The target is a putative hydrolase of the HAD superfamily from Haloferacaceae.

Target sequence: MAAIYVDLDGTLLQYERSFADIFDDACAAVGIDATDEYQQYHLERFFERFTAFDDDPYLAAARDFCREYGLDVDPAVFRDARVEKERAATTVAPNVYDALDTLSTDYALGVLSNGVGYVQRGKLDAHGLTDRFDAIVVSHDVGAMKPDSRLFAVAEDRLPADEHVYVGDSAEDDIDGAVDAGWARTVHVVSDTATCSECRADLHVTPSEFDRIGEVL

Starting binder sequence: MSERYKRFGNLSPRFVKLVEKAEKFIDKNVEKLVKEFIKLGVKNPKDPEEKKKIREEIYKLKGGFGGPAAEFVIDLFFFRFVEEFPKLK

Computed backbone of the complex, before any changes:
Amino acid sequence: MAAIYVDLDGTLLQYERSFADIFDDACAAVGIDATDEYQQYHLERFFERFTAFDDDPYLAAARDFCREYGLDVDPAVFRDARVEKERAATTVAPNVYDALDTLSTDYALGVLSNGVGYVQRGKLDAHGLTDRFDAIVVSHDVGAMKPDSRLFAVAEDRLPADEHVYVGDSAEDDIDGAVDAGWARTVHVVSDTATCSECRADLHVTPSEFDRIGEVL
Amino acid sequence: MSERYKRFGNLSPRFVKLVEKAEKFIDKNVEKLVKEFIKLGVKNPKDPEEKKKIREEIYKLKGGFGGPAAEFVIDLFFFRFVEEFPKLK
């Protein structure tokens, strides 16, 4: 029996709006006139907090942002708007649901994502995807992120199987991470498969070809 | 790594790695892309319509980055694009 783990952002979910757009939308929702300087500062603080494993990098970056510029906005209110606008910016390709239903007949399914637990689960919930997965493993719930083998080990423990398969969109975090953790098969979801010649994945598909991920089995 | 990040205090090794990878990619590509948009007659890269076009082309170049890290790189690239634009015009 194999278990199939799938990345969330860029794999199960695609983004119709950029982080810059999402930031602008969040600012507008709370009455801030967004600037390029604001966007850059917030982005940099978010990623610094995220990579340092802050418990809630969304709130921490919001606090940094509001404090730096003396904004008269509750950071928790900005954080909530930012998370909501991120969730609203996601889409799921129609073929994803049928592909998951087909695979679940023979395989255990999990989500394995670098992210923040309540944010990632909120996105899964918004698209009705949560109940299709037997496990949801998120980096900031664990204290390790891809490509660190510790995160893959947690995923193995949650869905024990003879072989583990990973489907993700990052050559380094997802594909190299899974291969280095000893996972049996990998699928790289990438917008242009013709240029991905150095990736270690067993199969390369585009997001619209998500229903092909079972070919690796 | 850019001096701009020193004001953040001690940086996580993962953040340093992300920034260094992003800066290498940007350094390799930004001059060529600026010259392409100058040839297309762009006058102000910060105009909303031009900003969208530039960011779309950056997205096409980013190939190897995925997920949230891709958005970080695209934004940093755009900021560098705007900085370089007047120097090459």

All structures and outcomes here are computed predictions, and none comes from measurement.

## Mutant 1

Does the binder change Tyr5→Phe raise predicted binding over the starting design?

Result: It doesn't; it lowers it. Tyr5, in the binder's first helix, hydrogen-bonds to target Glu44. Phenylalanine still rests against Glu44 but lacks the hydroxyl, so the missing bond is the likely cost. The starting design remains the template, the best design so far, on which each mutant is built.

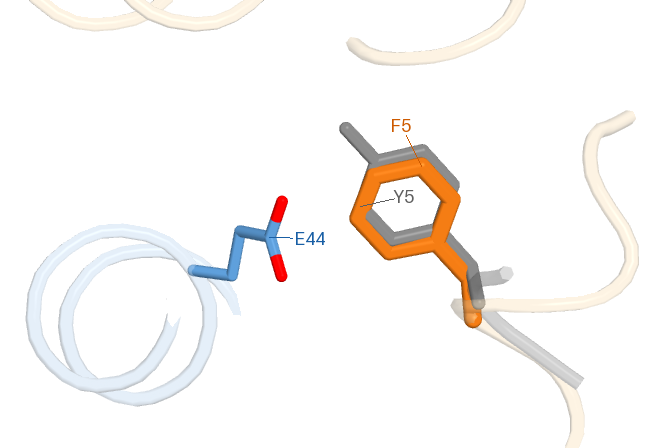
Tyr5→Phe beside target Glu44, with the old side chain in gray, the new one in orange and the target in blue. In every panel, a dashed line is a polar contact in that particular model; the text follows the consensus of the predictions, so the two can differ.

## Mutant 2

How does Arg7→Trp look for binding?

Result: Poor; predicted binding deteriorates sharply. In helix 1, Arg7 lies against target Tyr41 and forms a salt bridge with target Glu68. Tryptophan keeps neither contact, suggesting that a bulky, neutral ring cannot stand in for a flexible positive side chain here.

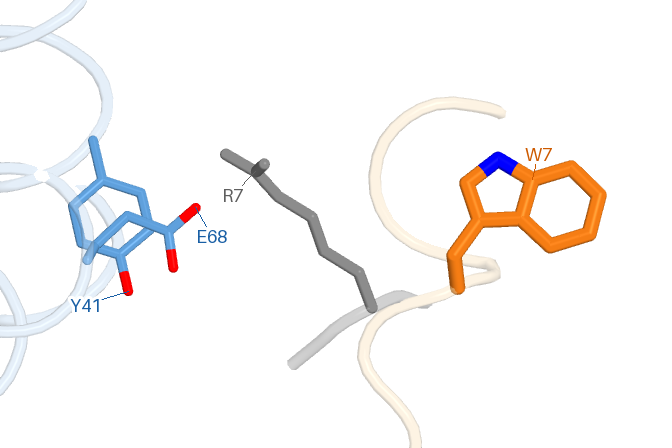
Arg7→Trp with target Tyr41 and Glu68.

## Mutant 3

Does Lys21→Leu make a better binder, a worse binder or an equivalent one?

Result: Equivalent, by prediction. Lys21 in helix 2 pairs with target Glu172, whereas leucine finds no lasting partner. The salt bridge apparently adds little, as is common when water competes for the charges.

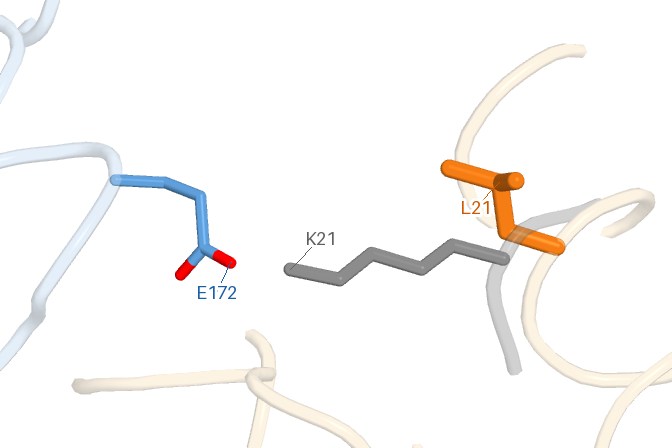
Lys21→Leu with target Glu172.

## Mutant 4

Where does Arg7→Met/Leu11→Glu stand relative to the template?

Result: Far behind in predicted binding. Met7 gives up target Tyr41 and Glu68, and binder Arg4 loses target Gln40 and Glu44. Glu11, in the loop after helix 1, gains a salt bridge to target Arg45 but sits against the like-charged target Glu48, where leucine was neutral. Lost contacts and repulsion may both contribute.

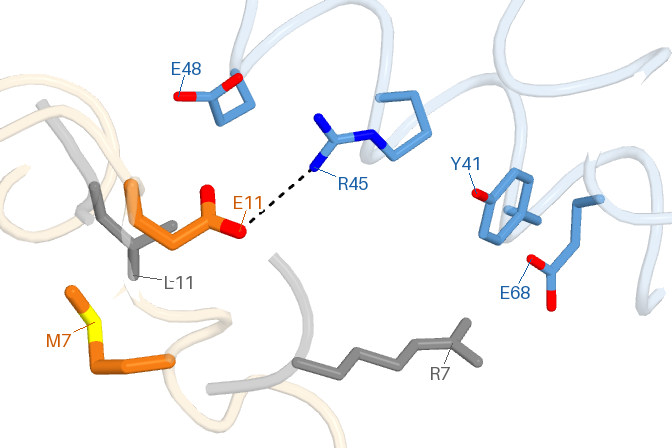
Arg7→Met/Leu11→Glu with target Tyr41, Arg45, Glu48 and Glu68.

## Mutant 5

What is the predicted effect of Ser12→Met on binding?

Result: Negative. Loop residue Ser12 hydrogen-bonds to target Thr51 and touches target Ala52. Methionine keeps Ala52 but trades the Thr51 bond for contact with target Glu48, including a backbone hydrogen bond. Other contacts shift too, with binder Arg7 switching its salt bridge from target Glu68 to Glu44, so no single cause stands out.

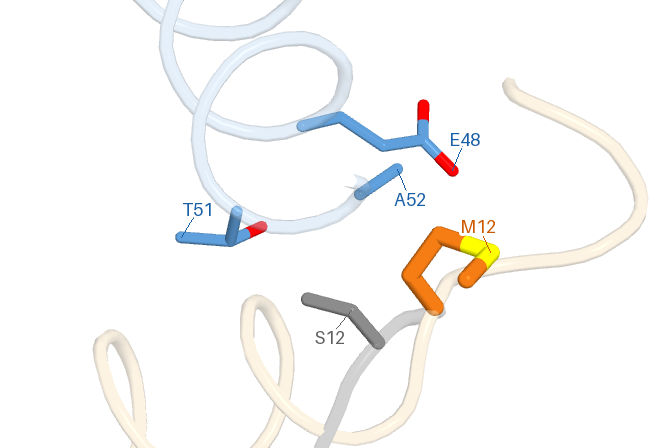
Ser12→Met with target Glu48, Thr51 and Ala52.

## Mutant 6

Does Phe15→Arg raise predicted binding?

Result: It doesn't; it lowers it greatly. Phe15 in helix 2 nestles against target Phe47 and Glu48, while the arginine cannot be placed reliably. A charged group probably suits this partly aromatic surface poorly, though the structural explanation is uncertain.

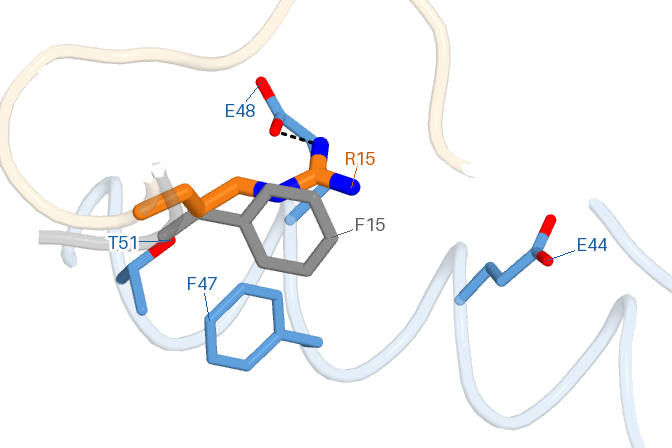
Phe15→Arg with target Glu44, Phe47, Glu48 and Thr51.

## Mutant 7

How does Lys21→Ala look for binding?

Result: Unremarkable, with predicted binding about unchanged. Alanine, like leucine, drops the salt bridge to target Glu172. Agreement between replacements of such different size strengthens the inference that this pairing is dispensable.

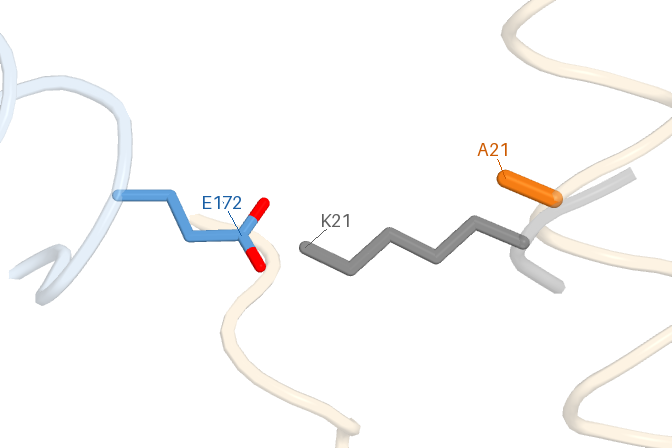
Lys21→Ala with target Glu172.

## Mutant 8

Is Ser12→His/Lys51→Asn a better binder, a worse binder or equivalent?

Result: Equivalent in predicted binding. His12 loses the hydrogen bond to target Thr51, keeps target Ala52 and adds a backbone bond to target Glu48. Binder Arg14 and Phe15 pick up hydrogen bonds to Thr51, perhaps compensating. Binder position 51, in helix 3, has no persistent target contact with either side chain. The starting design is still the template.

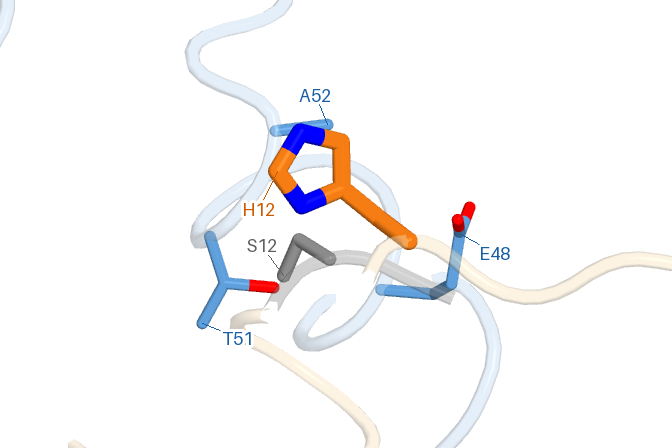
Ser12→His with target Glu48, Thr51 and Ala52.

## Mutant 9

Where does Phe79→Trp stand relative to the template?

Result: Ahead in predicted binding. Phe79 in helix 4 touches target Gln40, and the larger tryptophan reaches target Asp36 as well. Covering more of the target helix plausibly outweighs the contacts lost elsewhere. Trp79 is carried forward in the new template.

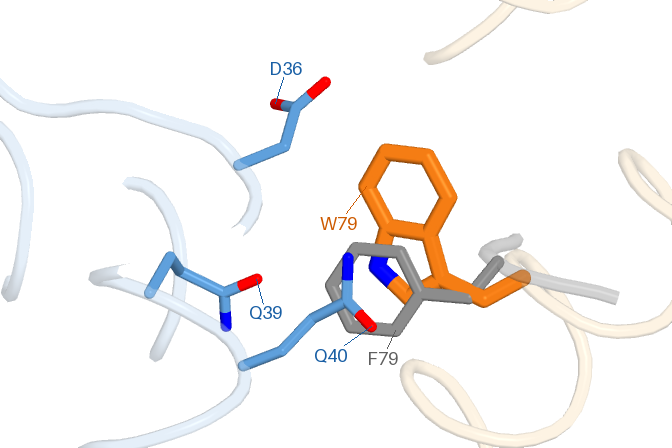
Phe79→Trp with target Asp36, Gln39 and Gln40.

## Mutant 10

What is the predicted effect of Arg4→Tyr/Ala69→Met on binding?

Result: Negative. In helix 1, Tyr4 replaces a salt bridge to target Glu44 with a hydrogen bond and packing. In helix 4, Ala69 only grazes target Phe47, whereas methionine meets target Phe47, Phe50, Thr51 and Met145. The lost charge pair or crowding by methionine could be responsible; either way, added contact does not guarantee a gain.

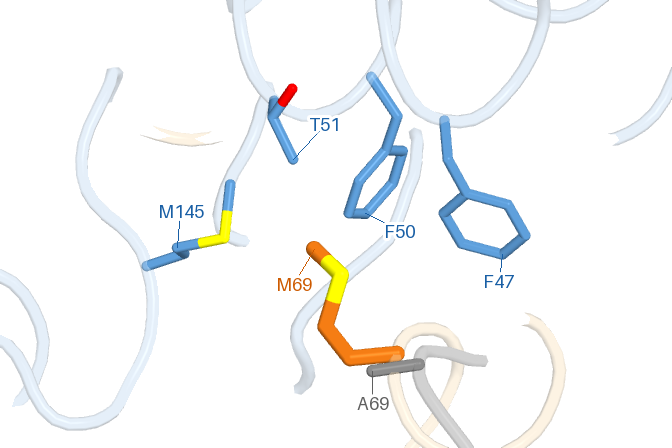
Ala69→Met with target Phe47, Phe50, Thr51 and Met145.

## Mutant 11

Does Phe15→Trp raise predicted binding?

Result: No; it lowers it steeply. Tryptophan retains the contacts with target Phe47 and Glu48 and the backbone hydrogen bond to target Thr51, so the contacts do not explain the drop. With arginine also faring badly, the site may need phenylalanine's particular size and shape.

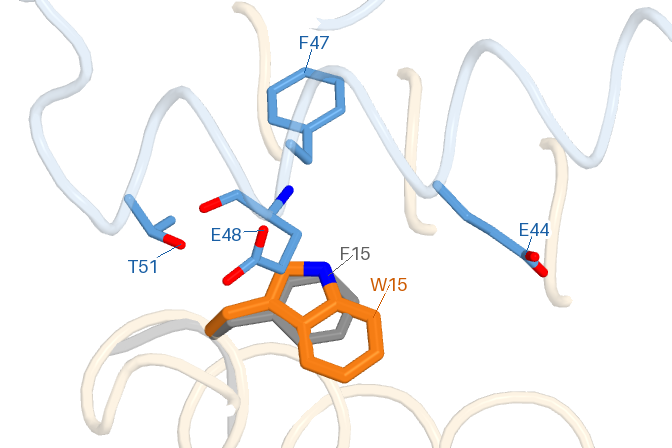
Phe15→Trp with target Glu44, Phe47, Glu48 and Thr51.

## Mutant 12

How does Phe8→Met/Asp75→Arg look for binding?

Result: Poor; predicted binding falls a long way. Phe8 in helix 1 sits among target Tyr41, Glu44 and Arg45, while methionine only brushes the latter two. In helix 4, Arg75 leaves target Leu43 but gains a salt bridge to target Asp36 and a hydrogen bond to target Gln40. Binder Lys46 and Trp79 meanwhile lose Asp36. The missing ring may be the cause, or arginine may be displacing useful neighbors.

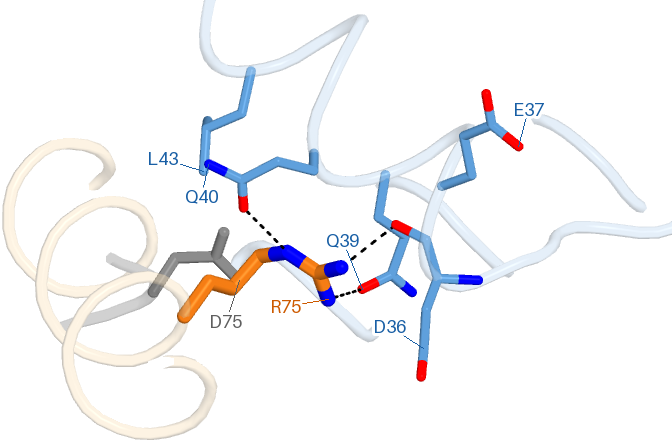
Asp75→Arg with target Asp36, Glu37, Gln39, Gln40 and Leu43.

## Mutant 13

Is Arg14→Leu/Pro68→Leu a better binder, a worse binder or equivalent?

Result: A better binder, by prediction. In helix 2, Leu14 keeps target Thr51 and Phe53, adds target Met145 and removes a positive charge near target Arg150. In helix 4, Leu68 extends proline's contacts with target Phe19 and Phe47 to Asp9 and Phe50. Binder Gly64 and Gly67 also gain backbone hydrogen bonds to target Ala171 and Asp169, respectively. Reduced repulsion and fuller hydrophobic packing are both plausible, and neither change can be credited alone. Both enter the template.

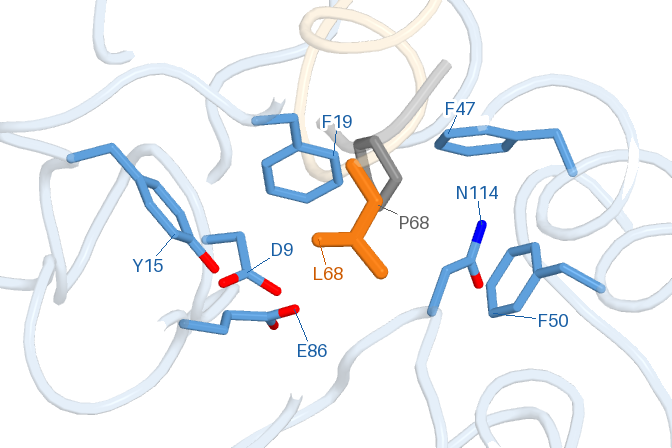
Pro68→Leu amid target residues including Asp9, Phe19, Phe47 and Phe50.

## Mutant 14

Where does Ser12→Tyr/Gly67→Asn stand relative to the template?

Result: Far behind in predicted binding. Tyr12 lies against target Glu48 and Ala52 without serine's bond to target Thr51. Asn67, in the loop before helix 4, meets target Asp9 and Gly10 but loses the backbone bond to target Asp169, and binder Gly64 loses its bonds to target Ser170 and Ala171. A side chain at 67 may push this loop out of place, although Tyr12 could share the blame.

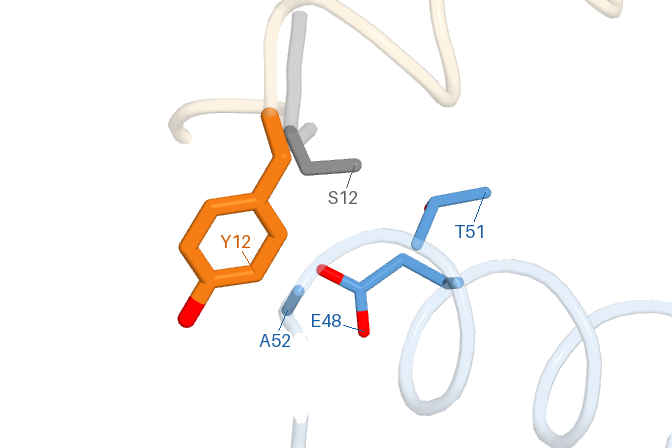
Ser12→Tyr with target Glu48, Thr51 and Ala52.

## Mutant 15

What is the predicted effect of Arg55→Tyr on binding?

Result: Positive. Arg55 in helix 3 only skims target Ser18 and Ala20. Tyrosine settles against Ser18, and binder Glu71 gains contact with target Tyr15. A rigid ring may give this edge of the target a steadier surface than flexible arginine does. Tyr55 joins the template.

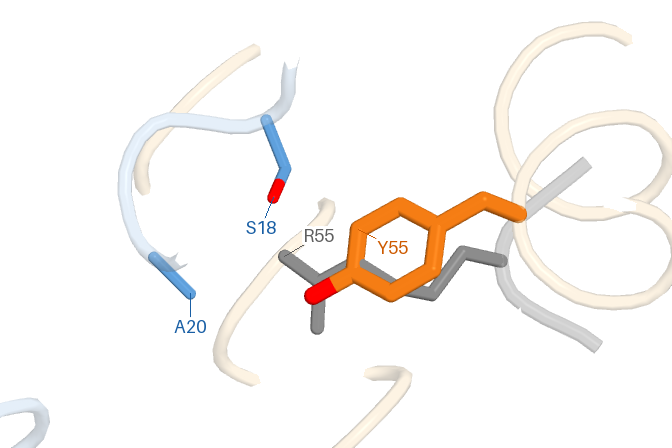
Arg55→Tyr with target Ser18 and Ala20.

## Mutant 16

Does Trp79→Arg raise predicted binding?

Result: It doesn't; it lowers it. In the current template, Trp79 spans target Gln39, Gln40 and Leu43. Arginine keeps only Gln40 of these and adds a salt bridge to target Glu44. That pairing apparently cannot replace the broad ring, consistent with tryptophan also outdoing the smaller phenylalanine.

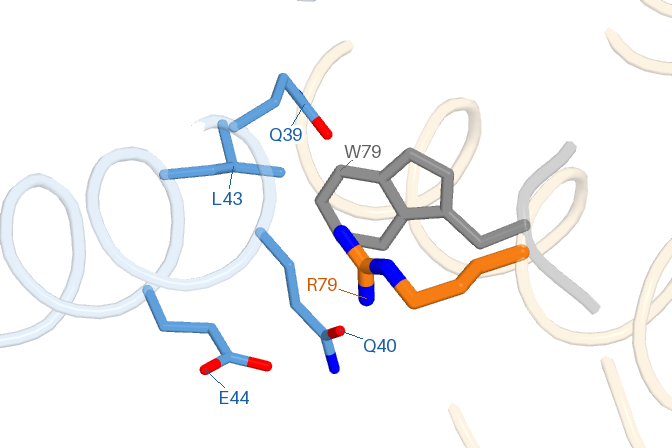
Trp79→Arg with target Gln39, Gln40, Leu43 and Glu44.

## What the target wants

The best design is mutant 15, which carries Arg14→Leu/Arg55→Tyr/Pro68→Leu/Phe79→Trp and is predicted to bind far better than the start.

Final binder sequence: MSERYKRFGNLSPLFVKLVEKAEKFIDKNVEKLVKEFIKLGVKNPKDPEEKKKIYEEIYKLKGGFGGLAAEFVIDLFFWRFVEEFPKLK

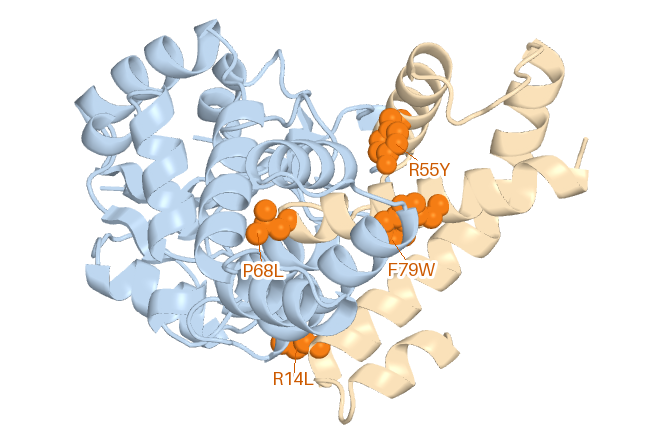
The final complex, with the target in pale blue, the binder in pale orange and side chains that differ from the start as orange spheres.

The predictions favor well-fitted aromatic and hydrophobic side chains along the target helix from Gln39 to Ala52. These include phenylalanine at binder position 15, tryptophan at 79 and probably phenylalanine at 8. Binder Leu18 and Phe72 also contact target Phe47, but are untested. Leucines at 14 and 68 are favored as a pair, and tyrosine at 55 extends the packing to target Ser18.

Among polar contacts, the predictions favor keeping the binder's Tyr5 hydroxyl for target Glu44 and its Arg7 for target Tyr41 and Glu68. Binder Arg4, Gly67, Ala69 and Asp75 seem worth retaining, though each is changed only alongside another residue. No replacement tried improves on binder Ser12, and position 21 tolerates losing its charge.

The predictions disfavor arginine or tryptophan at binder position 15, methionine at 12 and trading the ring at 79 for a salt bridge. More tentatively, they argue against placing like charges beside target Glu48 or Arg150, and against bulk in the binder loop that meets target Asp169 to Ala171.